# Antibody Fv design against a Thermotogae cupin protein

The target was a cupin type-2 domain-containing protein from Thermotogae, possibly a single domain of it.

Target sequence: MIISKPEKVEPIIIDDGKIEKRILIGSKDGAKNFVMRLFKLKPGANTPYHTHDWEHEIFVLKGKIQVVSKDNKTDVTAGTFIFVKPNEEHQFVNVGNEDAEFICVIPYIEGNE

Starting Fv: VH: QVQLQQSGAELVKPGASVKLSCKASGYSFTKGTMYWVKQRPGQGLEWIGEIYLNNSKTNFNEKFKSKATLTVDKSSSTAYMQLSSLTSEDSAVYYCTRRYRRIYWGQGTLVTVSA VL: DIQMTQSPASLSVSVGETVTITCRASENIANEIAWYQQKQGKSPQLLVYAASTLKDGVPSRFSGSGSGTQYSLKINSLQSEDFGSYYCQHFYVTPQTFGGGTKLEIK

Folding the sequences together gives this model.
């Protein structure tokens, strides 16, 4: 059993510090089905606009996130859950003035965590 | 356990087309992405493009966009790559690679373009 | 497109030596990189993914490291079965390009 806090997990620093990604639970911990990530986005930061063959299950913890898809942009705040289906184009943008945070769960995938 | 069985070696003439196959077994074919990779003799690996197995959406390396056509046949669990307007530069081993949870590679198909 | 610059292109080393192979990405790839071993006449075999996660069954003498744009594969105490070619590949965005490869020859 692992019980811990995000600050004990070393972040992966992306986009010159504009994005922090923490693998809270992943393959290194013996997880073989799911990977739990925590993302922290500074104001104006965005994830890549992309698609892939697996889903995201997301819960917004803090701040204001614009969810960008092929035909839509939707602003959401803390307490919102988001399901990104496999093969849906998506990007998340911090459109607020404070750090935004969300939990993102994906399947176990060799090559991506 | 996923297995990817590729079609046999091809000897073809310049200007012709060839269609390579990659048959999947051991898991549901309709999930994940099939990638294709080129390797010329003594050379490195080049990512050609991918096809989503559920809806046939494709993404290509721009270098190969006019050279390669990717398709799938769900009923036979087989992915295909057609290479058109063959030249000697197309002589290579071609791999199919599937990524769903794990990365799986086919055994490769040698294509030789010779006059 | 993200370019992967792999070095060295070839190495001639003895059994028991330690080898480090590097890949530089033209853009940050957020640790979404894999390393492969390819024996002559065979398809590539996955060694390491997510920059540092060793695939089950791969000997512990192999390890991956790095972040951002700089990544390495290290082989401690090289064995005779380790000769072949090594490649990195990123999975950050499409196209998911490979490094140019490293041919590892045993002296």
């Amino acid at each position: 059993m692992i019980i811990s806090k995000p600050e004990k997990v070393e972040p992966i620093i992306i986009d010159d510090g504009k994005i922090e990604k923490r693998i809270l639970i992943g393959s290194k911990d013996g997880a073989k089905n799911f990977v739990m990530r925590l993302f922290k986005l500074k104001p104006g930061a965005n994830t890549p606009y992309h698609t892939h063959d697996w889903e995201h299950e997301i819960f917004v913890l803090k701040g204001k996130i614009q969810v960008v898809s092929k035909d839509n942009k939707t602003d959401v705040t803390a307490g919102t859950f988001i399901f990104v289906k496999p093969n849906e184009e998506h990007q998340f943008v911090n459109v607020g003035n404070e750090d935004a945070e969300f939990i993102c769960v994906i399947p176990y995938i060799e090559g991506n965590e | 356990q996923v297995q990817l069985q590729q079609s046999g070696a091809e000897l073809v003439k310049p200007g012709a087309s060839v269609k390579l196959s990659c048959k999947a077994s051991g898991y549901s074919f309709t999930k994940g992405t099939m990638y294709w990779v080129k390797q010329r003799p003594g050379q490195g690996l080049e990512w050609i493009g991918e096809i989503y197995l559920n809806n046939s959406k494709t993404n290509f390396n721009e270098k190969f966009k006019s050279k390669a056509t990717l398709t799938v046949d769900k009923s036979s669990s087989t992915a295909y790559m057609q290479l058109s307007s063959l030249t000697s530069e197309d002589s290579a081993v071609y791999y199919c690679t599937r990524r769903y949870r794990r990365i799986y590679w086919g055994q490769g198909t040698l294509v030789t373009v010779s006059a | 497109d993200i370019q992967m610059t792999q070095s060295p292109a070839s190495l001639s080393v003895s059994v028991g030596e330690t080898v480090t192979i590097t890949c530089r990405a033209s853009e940050n790839i957020a640790n979404e990189i894999a390393w492969y071993q390819q024996k002559q006449g065979k398809s590539p075999q996955l060694l390491v993914y997510a920059a540092s996660t060793l695939k089950d069954g791969v000997p512990s003498r192999f390890s991956g490291s790095g972040s951002g744009t700089q990544y390495s594969l290290k082989i401690n105490s090289l064995q005779s079965e380790d000769f072949g070619s090594y490649y990195c590949q990123h999975f950050y965005v499409t196209p998911q390009t490979f490094g140019g490869g490293t041919k590892l020859e045993i002296k």

The site took in the target's C-terminal tail, Tyr108 to Glu113, loops around Asp53 and Asn87, and an N-terminal surface including Ile12, Lys21 and Ser27. Below, H: and L: mark the binder's heavy and light chains, and target residues have no prefix. Numbering is sequential along each chain. All structures and outcomes came from computation, and no affinity was measured.

1. With H:N54S engineered into the starting Fv, the target was predicted to find it an essentially unchanged partner. Serine at this CDR-H2 position kept the hydrogen bond to Asn87, so either small polar side chain seemed adequate. H:Thr33 lost its hydrogen bonding to Asp53 and H:Arg99 its contact with Trp54, at little apparent cost. The starting Fv remained the running best.

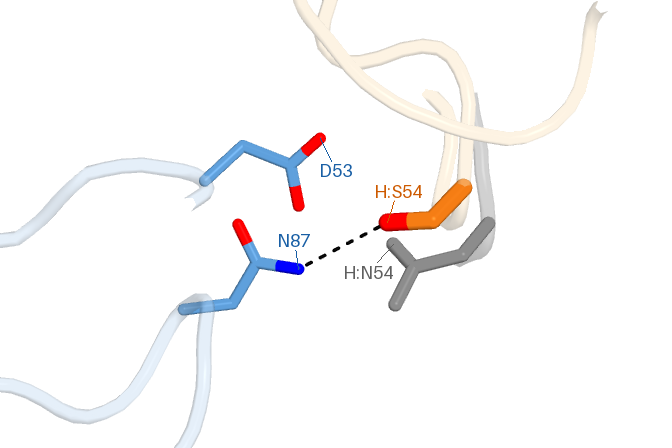
H:N54S with Asp53 and Asn87, showing the old side chain in gray, the new one in orange and target residues in blue. Each close-up shows one of several predicted models, with close polar atoms joined by dashes; only those that persist from model to model count as bonds in the text.

2. The candidate L:N31D was classified as affinity-reducing in the prediction. The CDR-L1 asparagine had rested against Ile12, whereas the mutant could not be placed reliably on the target. A negative charge may have been unwelcome beside that hydrophobic side chain.

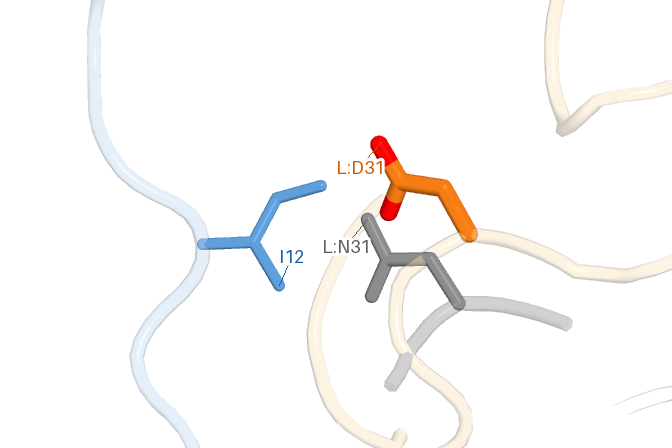
L:N31D with target Ile12.

3. Introducing H:Y52N/L:Y49A gave an improvement in predicted binding. In CDR-H2, H:Tyr52 had lain against Thr51 and Asn87; the asparagine hydrogen-bonded to Asn87, while H:Asn54 stopped doing so. The framework residue L:Tyr49 had contacted Ser27, Tyr108 and Glu110, with a hydrogen bond to Tyr108, whereas alanine only grazed Gly111. Removing a bulky ring may have eased the fit, but neither mutation was tested alone. This candidate became the running best.

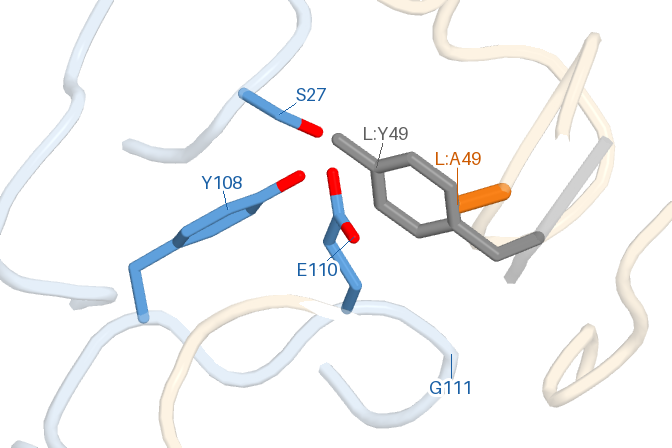
L:Y49A with target Ser27, Tyr108, Glu110 and Gly111.

4. With H:R102F built in, the Fv was predicted to be a far looser partner. Like the arginine, phenylalanine at this CDR-H3 position sat against Tyr108 and Glu110, so local packing did not explain the drop. Losing a positive charge beside Glu110 was a plausible cause.

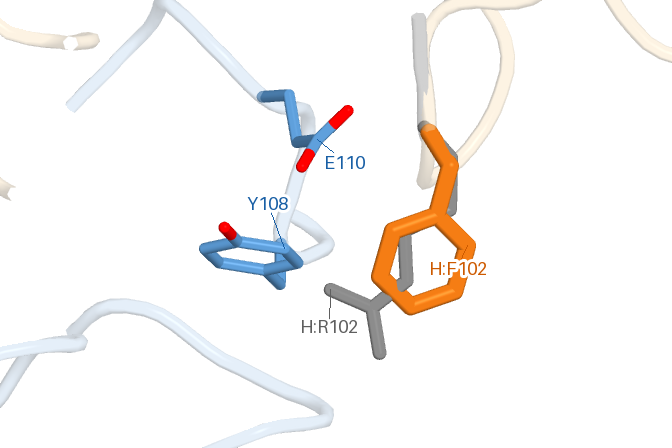
H:R102F with target Tyr108 and Glu110.

5. For H:R101Y, the computed classification was affinity-reducing. This CDR-H3 residue kept its main-chain hydrogen bond to the Glu110 backbone, and the ring added contact with Pro107. The contacts offered no reason for a decline, though arginine's charge may have better suited this acidic region.

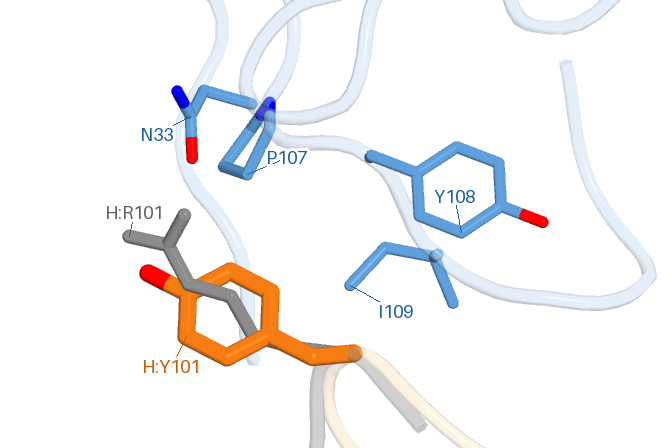
H:R101Y with target Asn33, Pro107, Tyr108 and Ile109.

6. Introducing H:N52A/L:F91S brought a decline in predicted binding. H:Ala52 could not make the hydrogen bond to Asn87. In CDR-L3, serine kept the main-chain bond to Asn112 and also reached it through its hydroxyl, but gave up the phenylalanine's packing against Gly111. Either loss could have outweighed the gains.

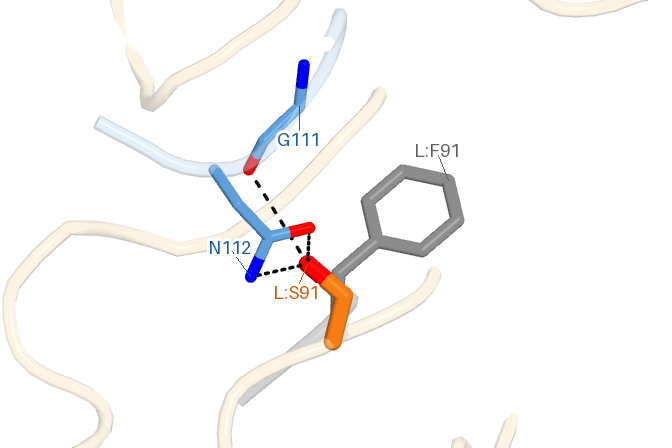
L:F91S with target Gly111 and Asn112.

7. With L:A49L/L:A50Y in place, the target was expected to find the Fv a much looser partner. L:Ala49 had lain at the edge of Gly111, and L:Ala50 in CDR-L2 against Glu113. No dependable bound structure emerged for the mutant. The larger side chains may together have crowded the tail.

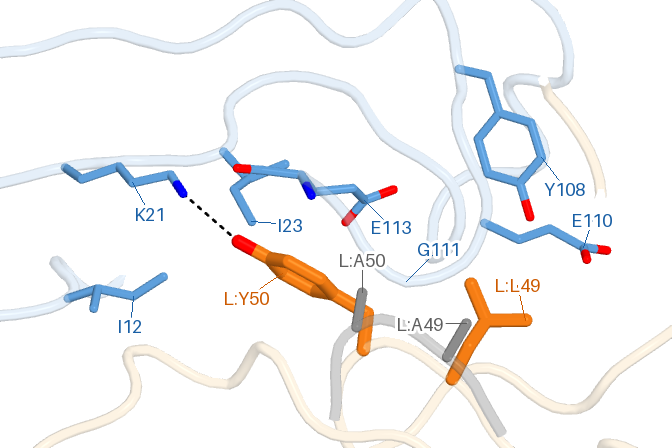
L:A49L/L:A50Y with target residues including Tyr108, Glu110, Gly111 and Glu113.

8. The candidate H:R99I/L:E32D was modelled as affinity-reducing. H:Arg99 in CDR-H3 had leaned on Ile109 and hydrogen-bonded to Asn112 and the Glu110 backbone; isoleucine, with no polar tip, only brushed the tail. In CDR-L1, the shorter aspartate bonded to the Glu113 backbone but lost the glutamate's salt bridge to Lys21 and its contacts with Asn112. The two mutations' effects could not be separated.

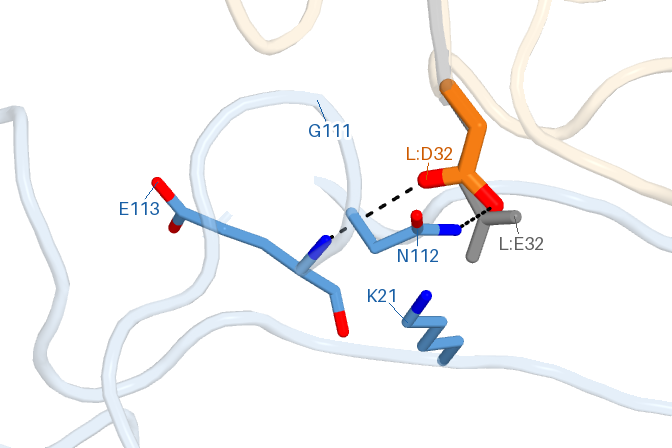
L:E32D with target Lys21, Gly111, Asn112 and Glu113.

9. Introducing L:A50N produced a large improvement in predicted binding. Alanine had simply rested against Glu113. Asparagine kept that contact, packed against Gly111 and hydrogen-bonded to the backbones of Ile109, Gly111 and Asn112. A compact amide can both donate and accept hydrogen bonds, which probably suited the tail's exposed main chain. Although CDR-L1 lost packing against Ile12 and Ile14, this candidate became the running best.

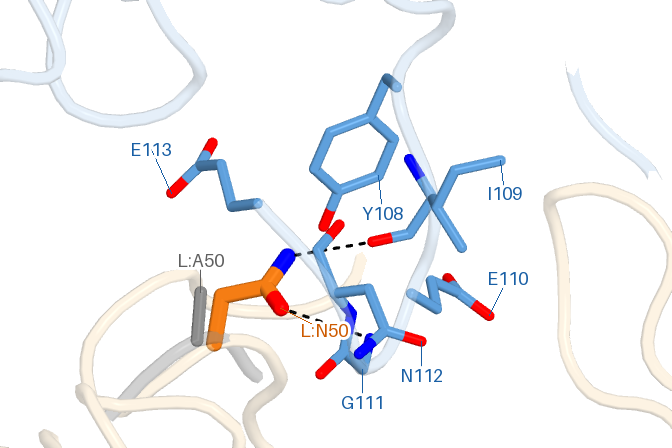
L:A50N with target residues Tyr108 through Glu113.

10. With H:I103L/L:D56N engineered in, the Fv was predicted to be much the same partner. Leucine in CDR-H3 preserved the isoleucine's packing and main-chain hydrogen bond with Glu110. In CDR-L2, neutralizing L:Asp56 removed the salt bridge to Lys32, suggesting that this pairing contributed little. Neither mutation was carried forward.

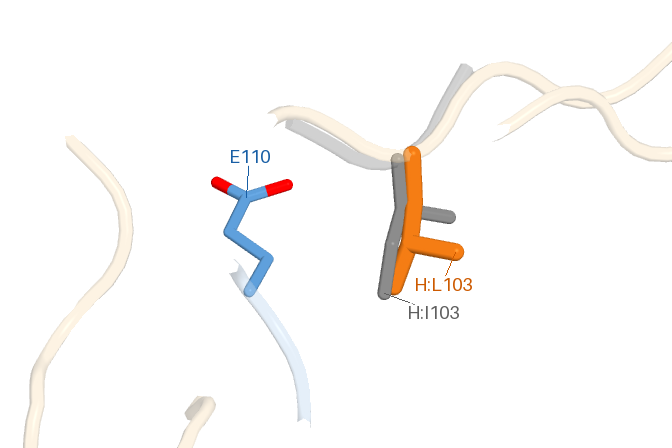
H:I103L with target Glu110.

11. The prediction classified H:G32P as affinity-reducing. Glycine and proline at this CDR-H1 position both made only marginal contact with Asp53. Elsewhere, contacts were gained around Asp53 and Trp54 but lost at Pro107 and Gly111. Proline's restricted backbone may have shifted the fit away from the tail.

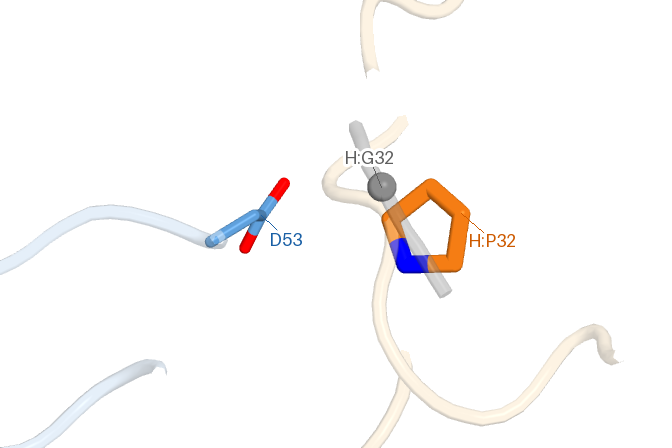
H:G32P with target Asp53.

12. Introducing L:T53M gave no clear shift in predicted binding. The CDR-L2 threonine had touched and hydrogen-bonded to Ser27. Methionine lost that bond but spread across Ser27, Gly30, Lys32 and Tyr108, while L:Asn28 lost its bond to the Ile13 backbone. Gains and losses apparently balanced, and threonine was retained.

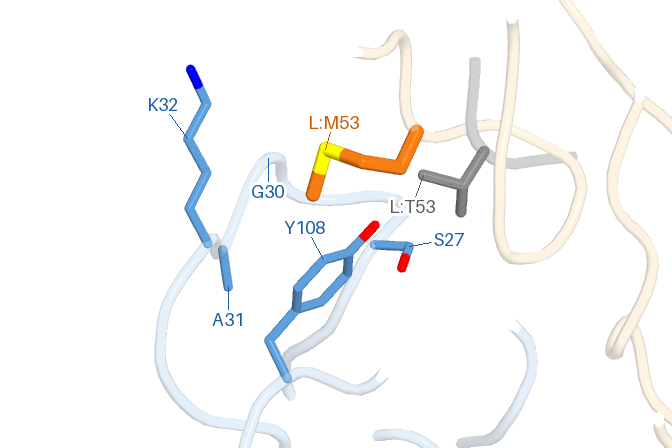
L:T53M with target Ser27, Gly30, Ala31, Lys32 and Tyr108.

13. With L:A51L built in, the target was predicted to find the Fv a tighter partner. Neither residue at this CDR-L2 position touched the target consistently, and L:Glu32 lost its packing against Gly111, so the contacts did not explain the gain. Leucine may have steadied the loop carrying L:Asn50. This candidate became the running best.

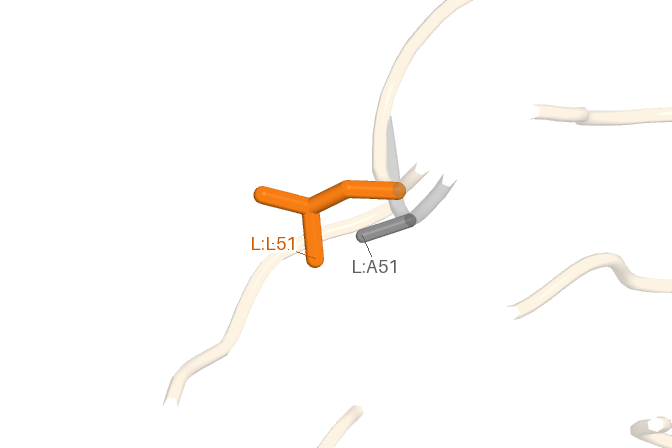
L:A51L, with no target residue near enough to draw.

14. The candidate H:R99G was computed to be strongly affinity-reducing. Glycine removed the side chain that had engaged Ile109, Glu110 and Asn112, and the complex could no longer be modelled with confidence. Extra flexibility in CDR-H3 may have compounded the loss.

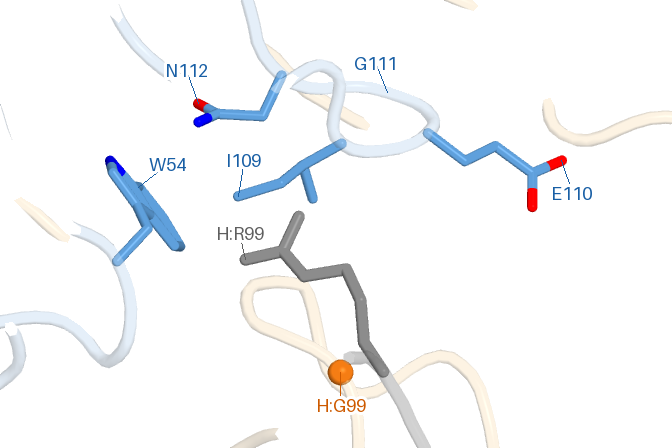
H:R99G with target Trp54 and Ile109 through Asn112.

15. Introducing H:R99Y led to a decline in predicted binding. Tyrosine reproduced the arginine's packing against Ile109 and its hydrogen bonds to Asn112 and the Glu110 backbone, and also reached the Asn112 backbone. Contacts alone thus gave no explanation. Isoleucine, glycine and tyrosine all lack a positive charge, which may have mattered beside the acidic tail.

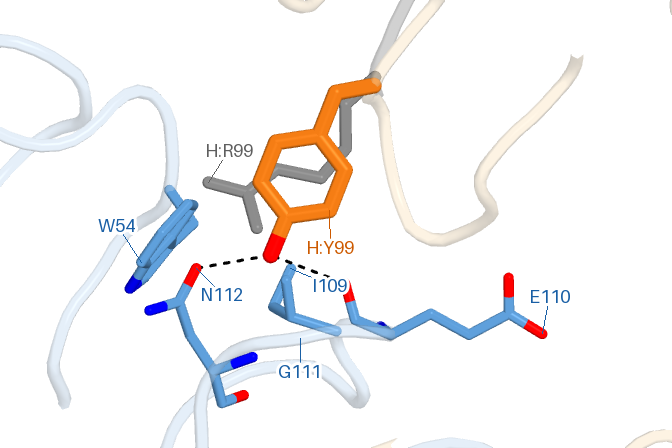
H:R99Y with target Trp54 and Ile109 through Asn112.

16. With H:N52F/L:N50A engineered in, the Fv was expected to be a looser partner. H:Phe52 exchanged the hydrogen bond to Asn87 for packing against Thr51 and His52, and L:Ala50 kept only the Glu113 contact. Salt bridges from H:Arg101 to Glu55 and H:Arg102 to Glu110 also disappeared. Candidate 9 suggested that losing L:Asn50 contributed, but the phenylalanine's own effect remained unknown.

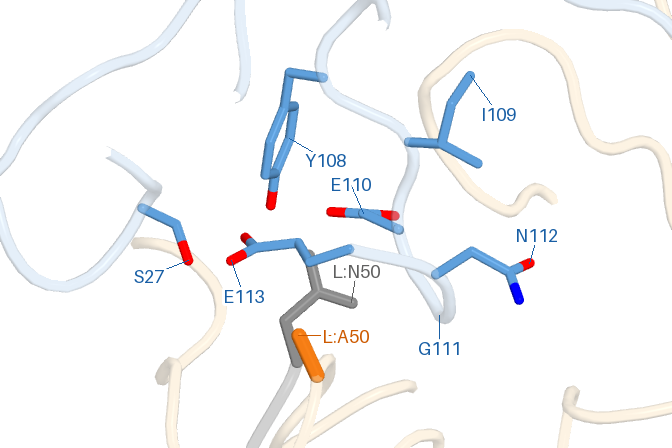
L:N50A with target Ser27 and Tyr108 through Glu113.

The overall best was candidate 13, carrying H:Y52N/L:Y49A/L:A50N/L:A51L. Its interface was modelled with confidence, and its predicted binding was far better than that of the starting Fv.

Final Fv: VH: QVQLQQSGAELVKPGASVKLSCKASGYSFTKGTMYWVKQRPGQGLEWIGEINLNNSKTNFNEKFKSKATLTVDKSSSTAYMQLSSLTSEDSAVYYCTRRYRRIYWGQGTLVTVSA VL: DIQMTQSPASLSVSVGETVTITCRASENIANEIAWYQQKQGKSPQLLVANLSTLKDGVPSRFSGSGSGTQYSLKINSLQSEDFGSYYCQHFYVTPQTFGGGTKLEIK

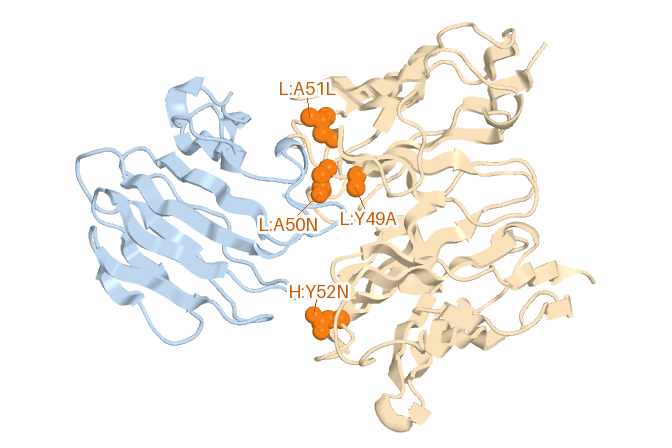
The final complex, with the target in pale blue, the binder in pale orange and side chains that differ from the start as orange spheres.

The predictions chiefly favored a polar grip on the target's acidic tail. The clearest gain came from the small amide of L:Asn50, which bonded to the tail's backbone. H:Arg99, H:Arg101 and H:Arg102 each outperformed every replacement tried, probably in part through their charge. Leucine was preferred to alanine at L:51, apparently for an indirect reason.

On the weaker evidence of paired mutations, the predictions favored a small residue at L:49, an amide at H:52 for Asn87, a ring at L:91 against Gly111, and a glutamate at L:32 long enough to reach Lys21. Changes at H:54, H:103, L:53 and L:56 were tolerated. The predictions argued against aromatics in place of those CDR-H3 arginines, combined bulk at L:49 and L:50, aspartate at L:31 and proline at H:32.